Researcher: The target is a PadR family transcriptional regulator from Actinomycetes: MAHVILGLLLIAPQSFYDLIKRFEAGVALFYSASSGSIKRALDTLLARGFIEVASVEAGGRGRKVYRLTDAGRQEFRAWMTGDLAGADLETAALSRLYFLGLLEPAERVPVLRRITARVETDLAAFSALDEHLDTLDIPEEQRDLATHQRATLDYGIASLRFMLDWFRDHIDRHETPNR

The starting minibinder is: SFADSLREFAERFRETASEQDPDDPAAKVLSQYAESALELIDEYEEASSEEEPDEEDIRELASKAYKPVFKGLQFYAAVGGSEDALFELASINN

Modelled complex:
Amino acid sequence: MAHVILGLLLIAPQSFYDLIKRFEAGVALFYSASSGSIKRALDTLLARGFIEVASVEAGGRGRKVYRLTDAGRQEFRAWMTGDLAGADLETAALSRLYFLGLLEPAERVPVLRRITARVETDLAAFSALDEHLDTLDIPEEQRDLATHQRATLDYGIASLRFMLDWFRDHIDRHETPNR
Amino acid sequence: SFADSLREFAERFRETASEQDPDDPAAKVLSQYAESALELIDEYEEASSEEEPDEEDIRELASKAYKPVFKGLQFYAAVGGSEDALFELASINN
């Protein structure tokens, strides 16, 4: 949450309500956020010195406009170039992809490679889980239910393979000199 | 409490993962799910302790915190954790 807000503020200084609209319009394709969670993240970023109030708009309710500090810019870049963390790999990967154009061209392929490295780890882990489930003794009367429950794991593995192939192809496009 | 129970699972996951080969992919993923759950549980508790809590926000955070624990249980059993933990988690979903 906080790092996505830093990325949005790197594009332009924005108010709380502008950030809500940005989440609803584009970021919502891959990221779920409530106005409450956005507000708490802003308060945390202010307290940590990663953002500041750039102006208070005249008229209306005196709406605050936020901007990054130098510390906030450094924190965002460290997050973009760091290891992918968390249980929601797709959201973590797409959040980096969404902001990839904010990085210098030479920094982009290393970020994409960290994404593929994490996808490869998860794919290996899901494959190990699949093998573990083969060792379980399923009662005959539960076999149809278990088959369809296993299909959700098969879907997860297929999804990770697609994700891996997609990001590998995207890396190739960046490493092709005539593109 | 809901938060205390989820935190106990996440800490058991982190401990169990640390006992495995550091290069084991299932242990790595279990550790990632544990850390993600702990962060979301902290956010849930912070949102719940506000003077004017937003109930829709709190329900969303509870759902988000529950998911990595549920996913982690499958890998927990696979790396030699207790399979009884699945029944324990199901009991707190009420």
């Amino acid at each position: 949450m906080a790092h996505v807000i830093l990325g949005l503020l790197l594009i332009a200084p924005q108010s709380f309500y502008d950030l809500i609209k940005r989440f609803e319009a584009g970021v919502a394709l891959f990221y779920s956020a409530s106005s409450g969670s956005i507000k708490r993240a802003l308060d945390t970023l202010l307290a940590r010195g990663f953002i500041e109030v750039a102006s208070v708009e005249a008229g209306g309710r005196g709406r605050k406009v936020y901007r990054l500090t130098d510390a906030g810019r450094q924190e965002f870049r460290a997050w973009m170039t760091g290891d992918l963390a968390g249980a929601d790999l797709e959201t973590a990967a797409l959040s980096r992809l969404y902001f990839l154009g904010l990085l210098e061209p030479a920094e982009r392929v290393p970020v994409l490679r960290r994404i593929t490295a994490r996808v490869e780890t998860d794919l290996a882990a899901f494959s190990a889980l699949d093998e573990h489930l083969d060792t379980l003794d399923i009662p005959e009367e539960q076999r149809d239910l278990a088959t369809h429950q296993r299909a959700t794991l098969d879907y997860g593995i297929a999804s990770l393979r697609f994700m891996l192939d997609w990001f590998r192809d995207h890396i190739d496009r960046h490493e092709t000199p005539n593109r | 409490s809901f938060a205390d129970s989820l935190r106990e699972f996440a800490e058991r996951f982190r401990e169990t993962a640390s006992e495995q080969d550091p290069d084991d992919p299932a242990a790595k993923v279990l550790s990632q799910y544990a850390e993600s759950a702990l962060e979301l549980i902290d956010e849930y508790e912070e949102a719940s302790s506000e003077e004017e809590p937003d109930e829709e926000d709190i329900r969303e955070l509870a759902s988000k915190a529950y998911k990595p624990v549920f996913k982690g249980l499958q890998f927990y059993a696979a790396v030699g954790g207790s399979e009884d933990a699945l029944f324990e988690l199901a009991s707190i979903n009420n």

Modeller: Every structure and binding outcome here is a computed prediction, with nothing measured in an assay.

Researcher: Consider V29Y, S36F and F75L in the binder. Do they raise, lower or preserve binding?

Modeller: They lower predicted binding sharply. Originally, binder V29 rests against target D122 and A125, S36 against target G86 and A87, and F75 against target A125, F126 and L129. The variant has no reliable docked arrangement. The new rings may crowd helix 2's contact face, but no single change can be blamed.

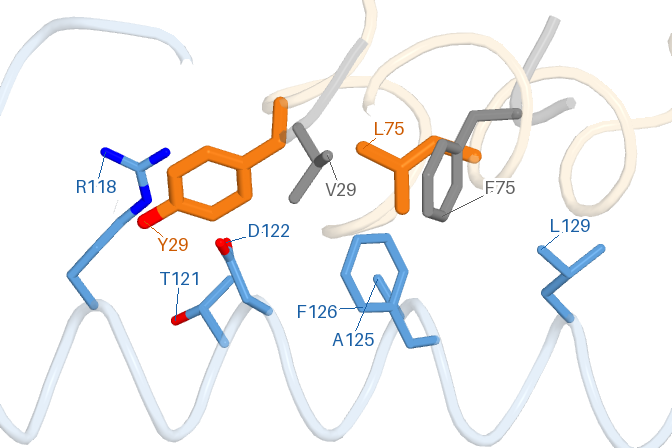
V29Y and F75L near target D122, A125, F126 and L129, with old side chains gray, new ones orange and target residues blue. Only one of the repeated predictions is pictured each time, with dashes for its possible hydrogen bonds; the discussion ignores those that don't recur across predictions.

Researcher: Is A26I predicted to improve on the running best?

Modeller: Yes, a large improvement, and it carries forward. On helix 2, alanine only grazes target A125, whereas isoleucine packs against both A125 and A128. Those small target side chains probably leave room for a branched hydrophobic group. Elsewhere, binder K71 gains a hydrogen bond to target A87's backbone, while binder Q32 loses one to target G86's.

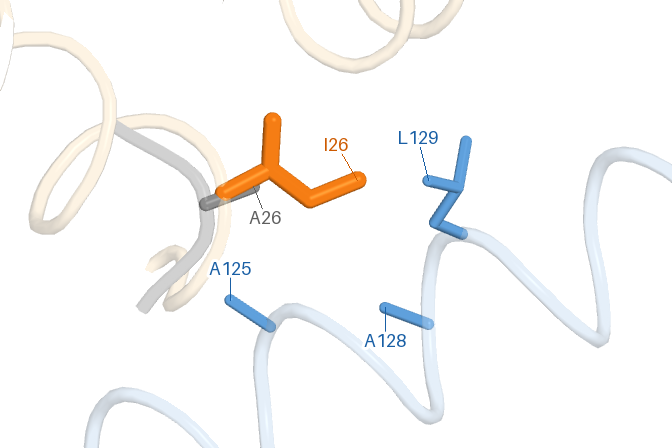
A26I beside target A125, A128 and L129.

Researcher: Is complex formation favoured or disfavoured by A78L?

Modeller: Disfavoured, in the prediction. On helix 3, alanine touches target H132, and leucine reaches target L129 as well. However, binder K71's new hydrogen bond disappears and other contacts revert to their starting pattern. The extra bulk may alter how the binder sits.

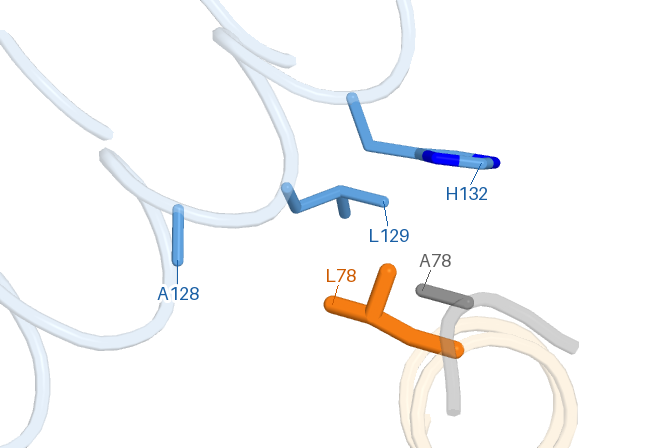
A78L beside target A128, L129 and H132.

Researcher: E83D: keep or toss, binding-wise?

Modeller: Either; predicted binding is about the same, so E83 stays. The change shortens a loop side chain while preserving its charge, and neither version consistently touches the target.

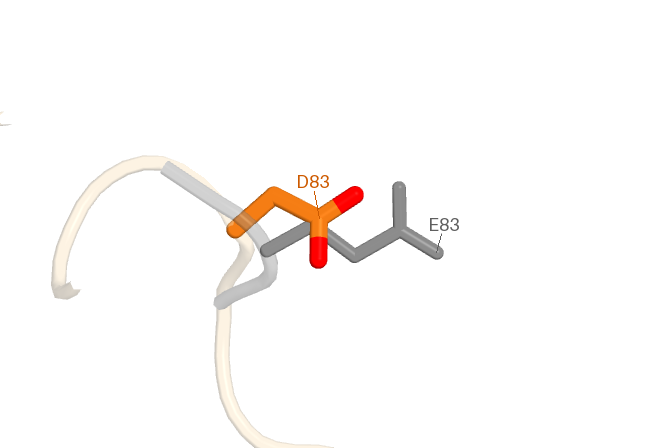
E83D, with no target residue close enough to draw.

Researcher: Do Q32N, V79L and E83D undermine what the running best does well?

Modeller: No, they keep pace in the prediction, without being adopted. On helix 2, glutamine lies against target R118, which the shorter asparagine hardly reaches. Binder positions 79 and 83 have no lasting target contact before or after.

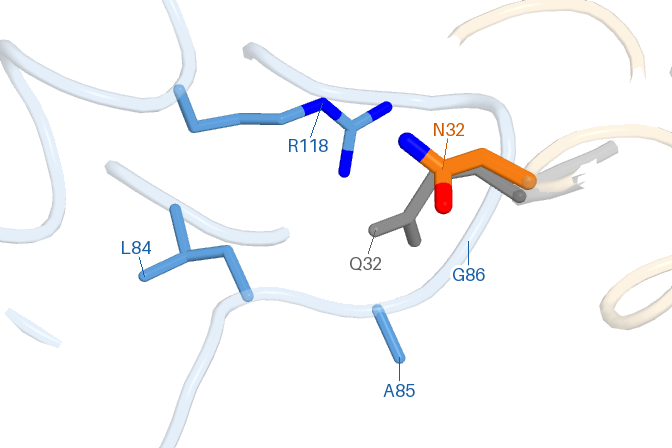
Q32N near target G86 and R118.

Researcher: Estimate whether P25E, Q32E and E43R improve, impair or maintain binding.

Modeller: They likely impair it. E25 retains proline's contacts with target A124 and A125. E32 still touches target R118, adding contact with A85 and a hydrogen bond to G86's backbone. But E43R removes a salt bridge to target R40. Putting positive charge near that arginine is a plausible cause, though this trial does not isolate it.

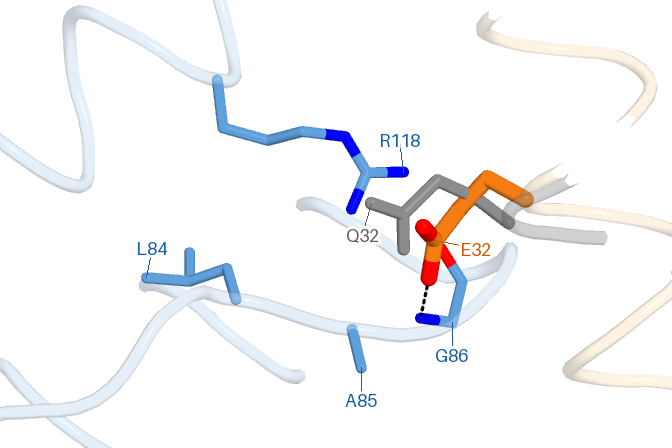
Q32E near target A85, G86 and R118.

Researcher: Consider E43R, D54E and F75D. What happens to binding?

Modeller: Predicted binding falls steeply, and no dependable complex emerges. Binder D54 only brushes target G36 to begin with. The likelier problems are removing E43's partnership with target R40 and bringing a charge to the hydrophobic patch that F75 covers, where it would be costly to strip of water.

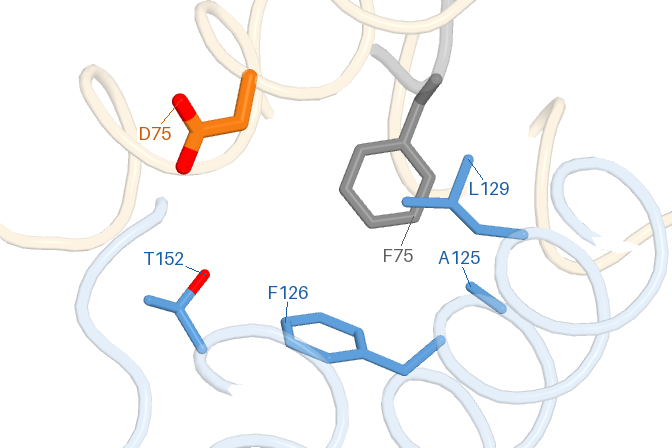
F75D near target A125, F126 and L129, with the variant overlaid on the earlier design's pose.

Researcher: Is the variant with K67Y, Q74K and F75E predicted to be an improvement?

Modeller: No, a long step backward, with its placement on the target uncertain. Binder K67 has no regular target contact, but Q74 and F75 both lean on target L129. Charges at these neighbouring helix 3 positions probably suit that nonpolar surface poorly.

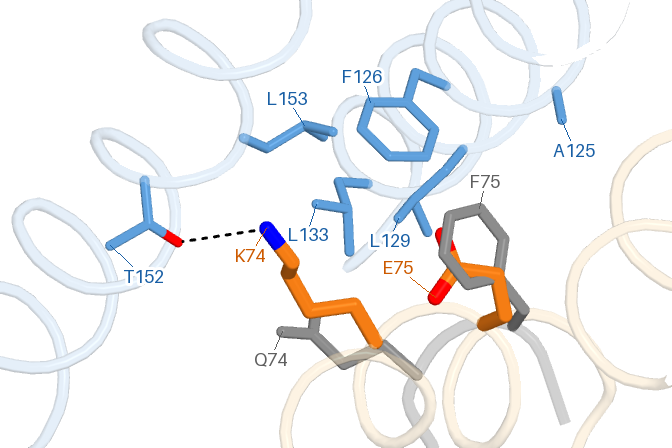
Q74K and F75E near target A125, F126 and L129.

Researcher: Do D57N, L61E and F75L favour or disfavour complex formation?

Modeller: The prediction disfavours it. N57 touches target R40 but lacks aspartate's salt bridge. E61 gives up leucine's packing on R40, forming no salt bridge despite its charge. L75 holds target F126 and L129 but loses A125. Each helix 3 change sacrifices something, so the blame may be shared.

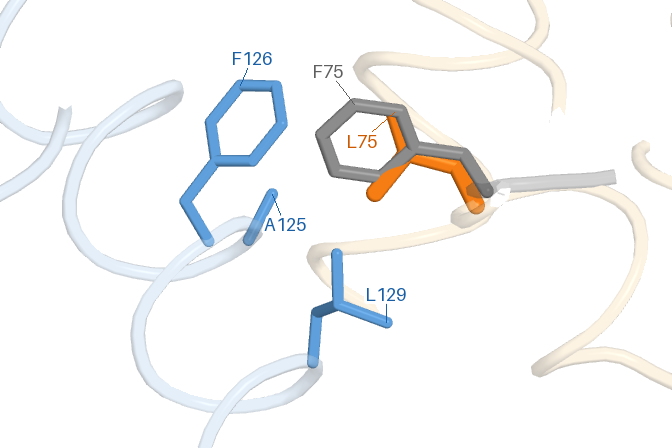
F75L beside target A125, F126 and L129.

Researcher: Keep or toss K64N?

Modeller: Either; modelled binding hardly moves, and lysine stays. From helix 3, it hydrogen-bonds to target S32's backbone, while asparagine makes no sustained contact. That bond seems dispensable, perhaps because water can replace it.

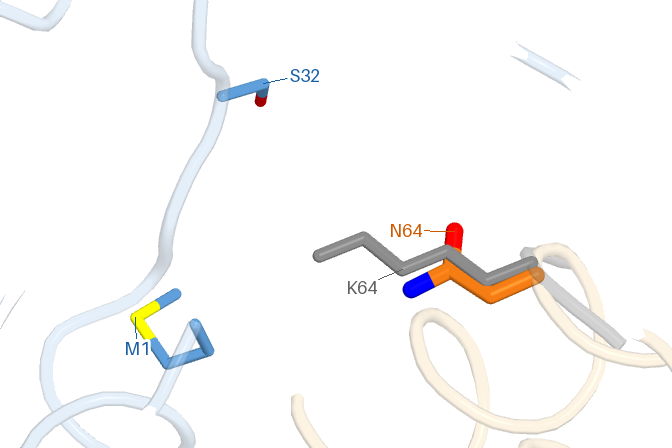
K64N near target M1 and S32.

Researcher: Does A47Y undermine the running best?

Modeller: No, it is predicted to keep pace, and the running best stands. Alanine and tyrosine both pack against target R40 from helix 2. Binder E60 gains a salt bridge to R40, while binder D57 loses target G36 and S37, so the shifts may cancel.

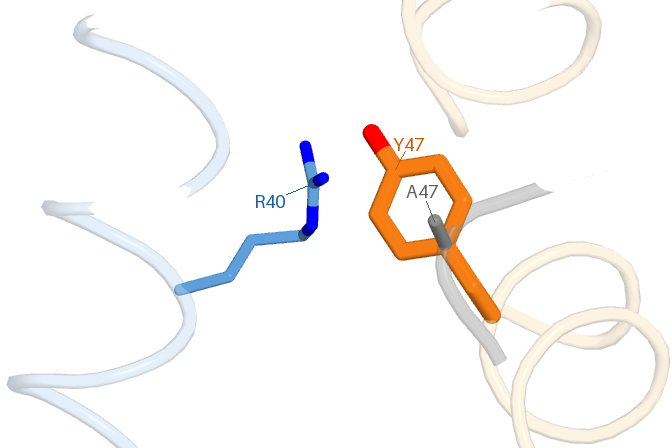
A47Y beside target R40.

Researcher: What is your estimate for Q74P, E83D and F87L?

Modeller: They likely improve binding, and all three carry forward. P74 keeps glutamine's contact with target L129, D83 now touches target L136, and binder position 87, on helix 4, stays off the interface. Nearby, binder S82's backbone gains a hydrogen bond to target H132, and binder L86 gains packing on target L133 and I138. Perhaps the loop and helix 4 settle closer to the target. E83D alone was neutral earlier, and no individual change can take the credit.

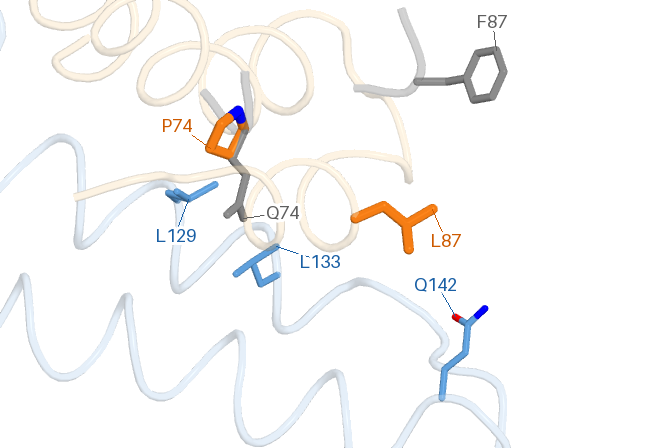
Q74P and F87L near target L129, L133 and Q142.

Researcher: Consider Q32N, A78L and A90P. Is binding raised, lowered or preserved?

Modeller: Preserved, by the prediction, and none is retained. N32 loses the hydrogen bond glutamine now makes to target R118. L78 again adds target L129, while P90, on helix 4, mostly loses alanine's contact with target Q149. The binder also shifts position, which might explain why L78 is tolerated here.

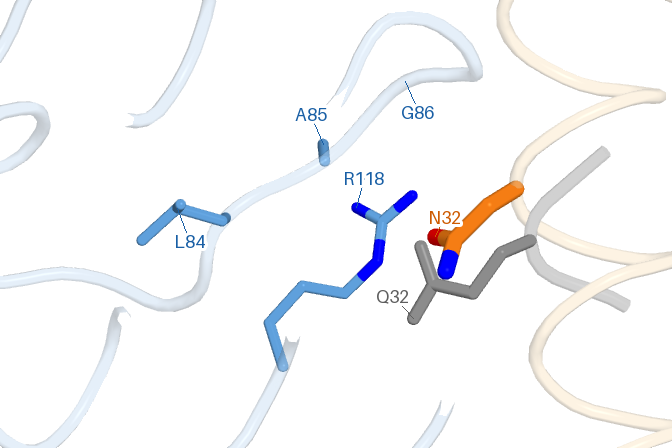
Q32N near target L84, G86 and R118.

Researcher: Are Y33W, F75L and L86M predicted to beat the running best?

Modeller: No, they are a step backward. On helix 2, W33 keeps tyrosine's contact with target A87 and adds F126. But L75 retains only target L129, and M86 loses leucine's packing against target L133, I138, A146 and R150. The lost hydrophobic coverage probably outweighs the larger ring's gain.

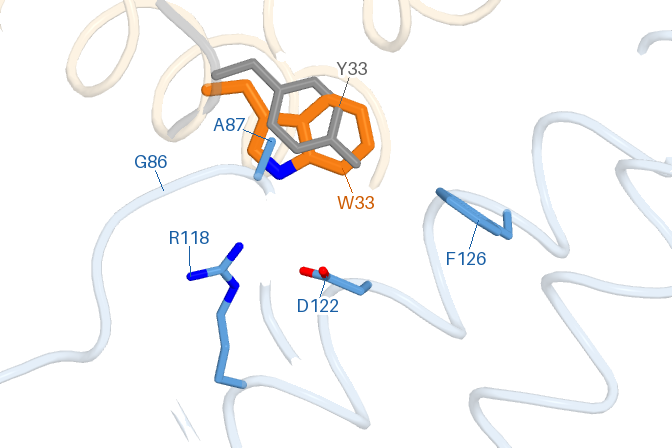
Y33W near target A87, R118 and F126.

Researcher: Is complex formation favoured by Q32N alone?

Modeller: It is predicted to be disfavoured. Asparagine still touches target R118 but loses the hydrogen bond, and binder S82 and L86 lose their recently gained contacts. Glutamine's reach seems useful here, although the contacts do not explain why the earlier combinations containing N32 held level.

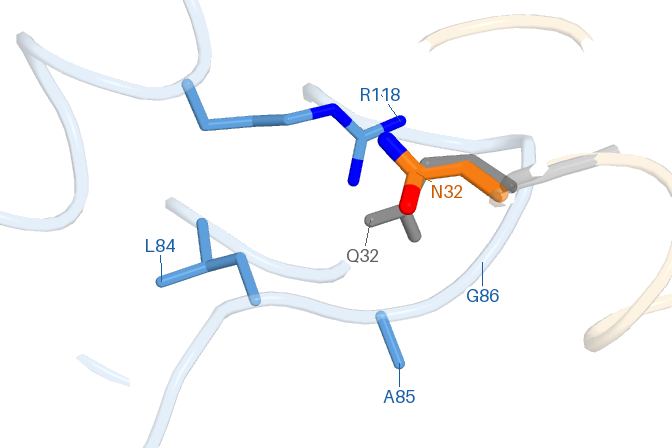
Q32N near target A85, G86 and R118.

Researcher: V29N: keep or toss?

Modeller: Toss; predicted binding worsens. Valine packs against target D122 and A125, asparagine against A125 only. Neighbouring binder I26 loses A125, and K28 loses target T121. A compact nonpolar side chain probably seats helix 2 better than an amide.

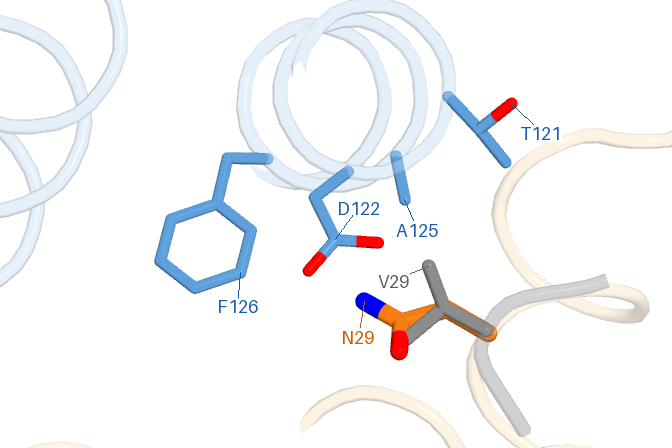
V29N beside target T121, D122 and A125.

Researcher: Do E50K, P74Y and L86Q undermine the running best?

Modeller: Yes, they weaken predicted binding. Binder loop position 50 only skims target R40 with either charge, and Y74 touches target L129 as proline does. Polar Q86 loses leucine's packing, while binder S82 and A90 let go of target H132 and Q149. Position 86 is the leading suspect, though it never changes alone.

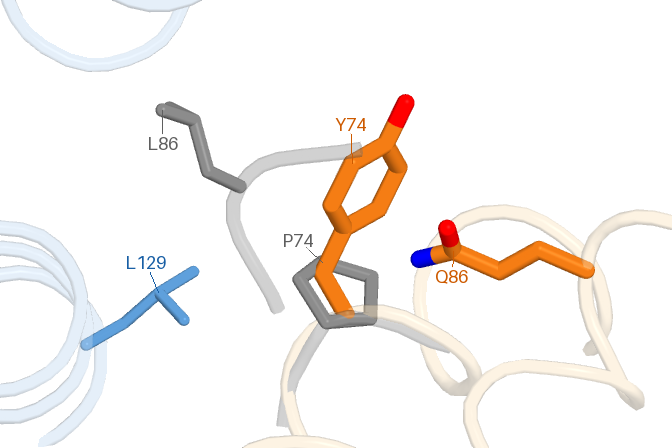
L86Q and P74Y near target L129, with the old binder overlaid on the new pose.

Researcher: Which design is best overall?

Modeller: The one carrying A26I, Q74P, E83D and F87L, which has a confidently modelled interface and far better predicted binding than the start: SFADSLREFAERFRETASEQDPDDPIAKVLSQYAESALELIDEYEEASSEEEPDEEDIRELASKAYKPVFKGLPFYAAVGGSDDALLELASINN

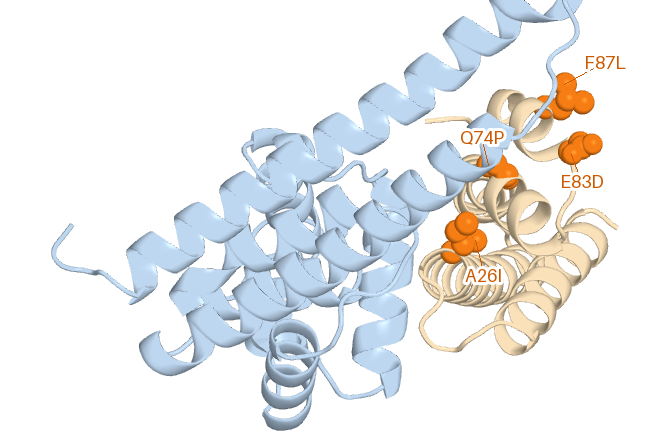
The final complex, with the target pale blue, the binder pale orange and side chains differing from the start as orange spheres.

Researcher: What does this target want from a binder?

Modeller: The predictions favour hydrophobic coverage of the target helix bearing A125, F126, A128 and L129, using branched I26, compact V29 and aromatic F75. They also favour binder L86 against target L133 and I138. Around that core, they favour glutamine at binder position 32 to reach target R118, and acidic D57 and E43 near target R40. Support for F75, L86 and those acids comes only from combined changes.

The predictions discourage charge at binder position 75, asparagine at 29, replacing L86, and reversing E43's charge. Extra bulk brings no predicted gain at binder positions 47 or 78, so a side chain needs to add contact without disturbing the fit elsewhere.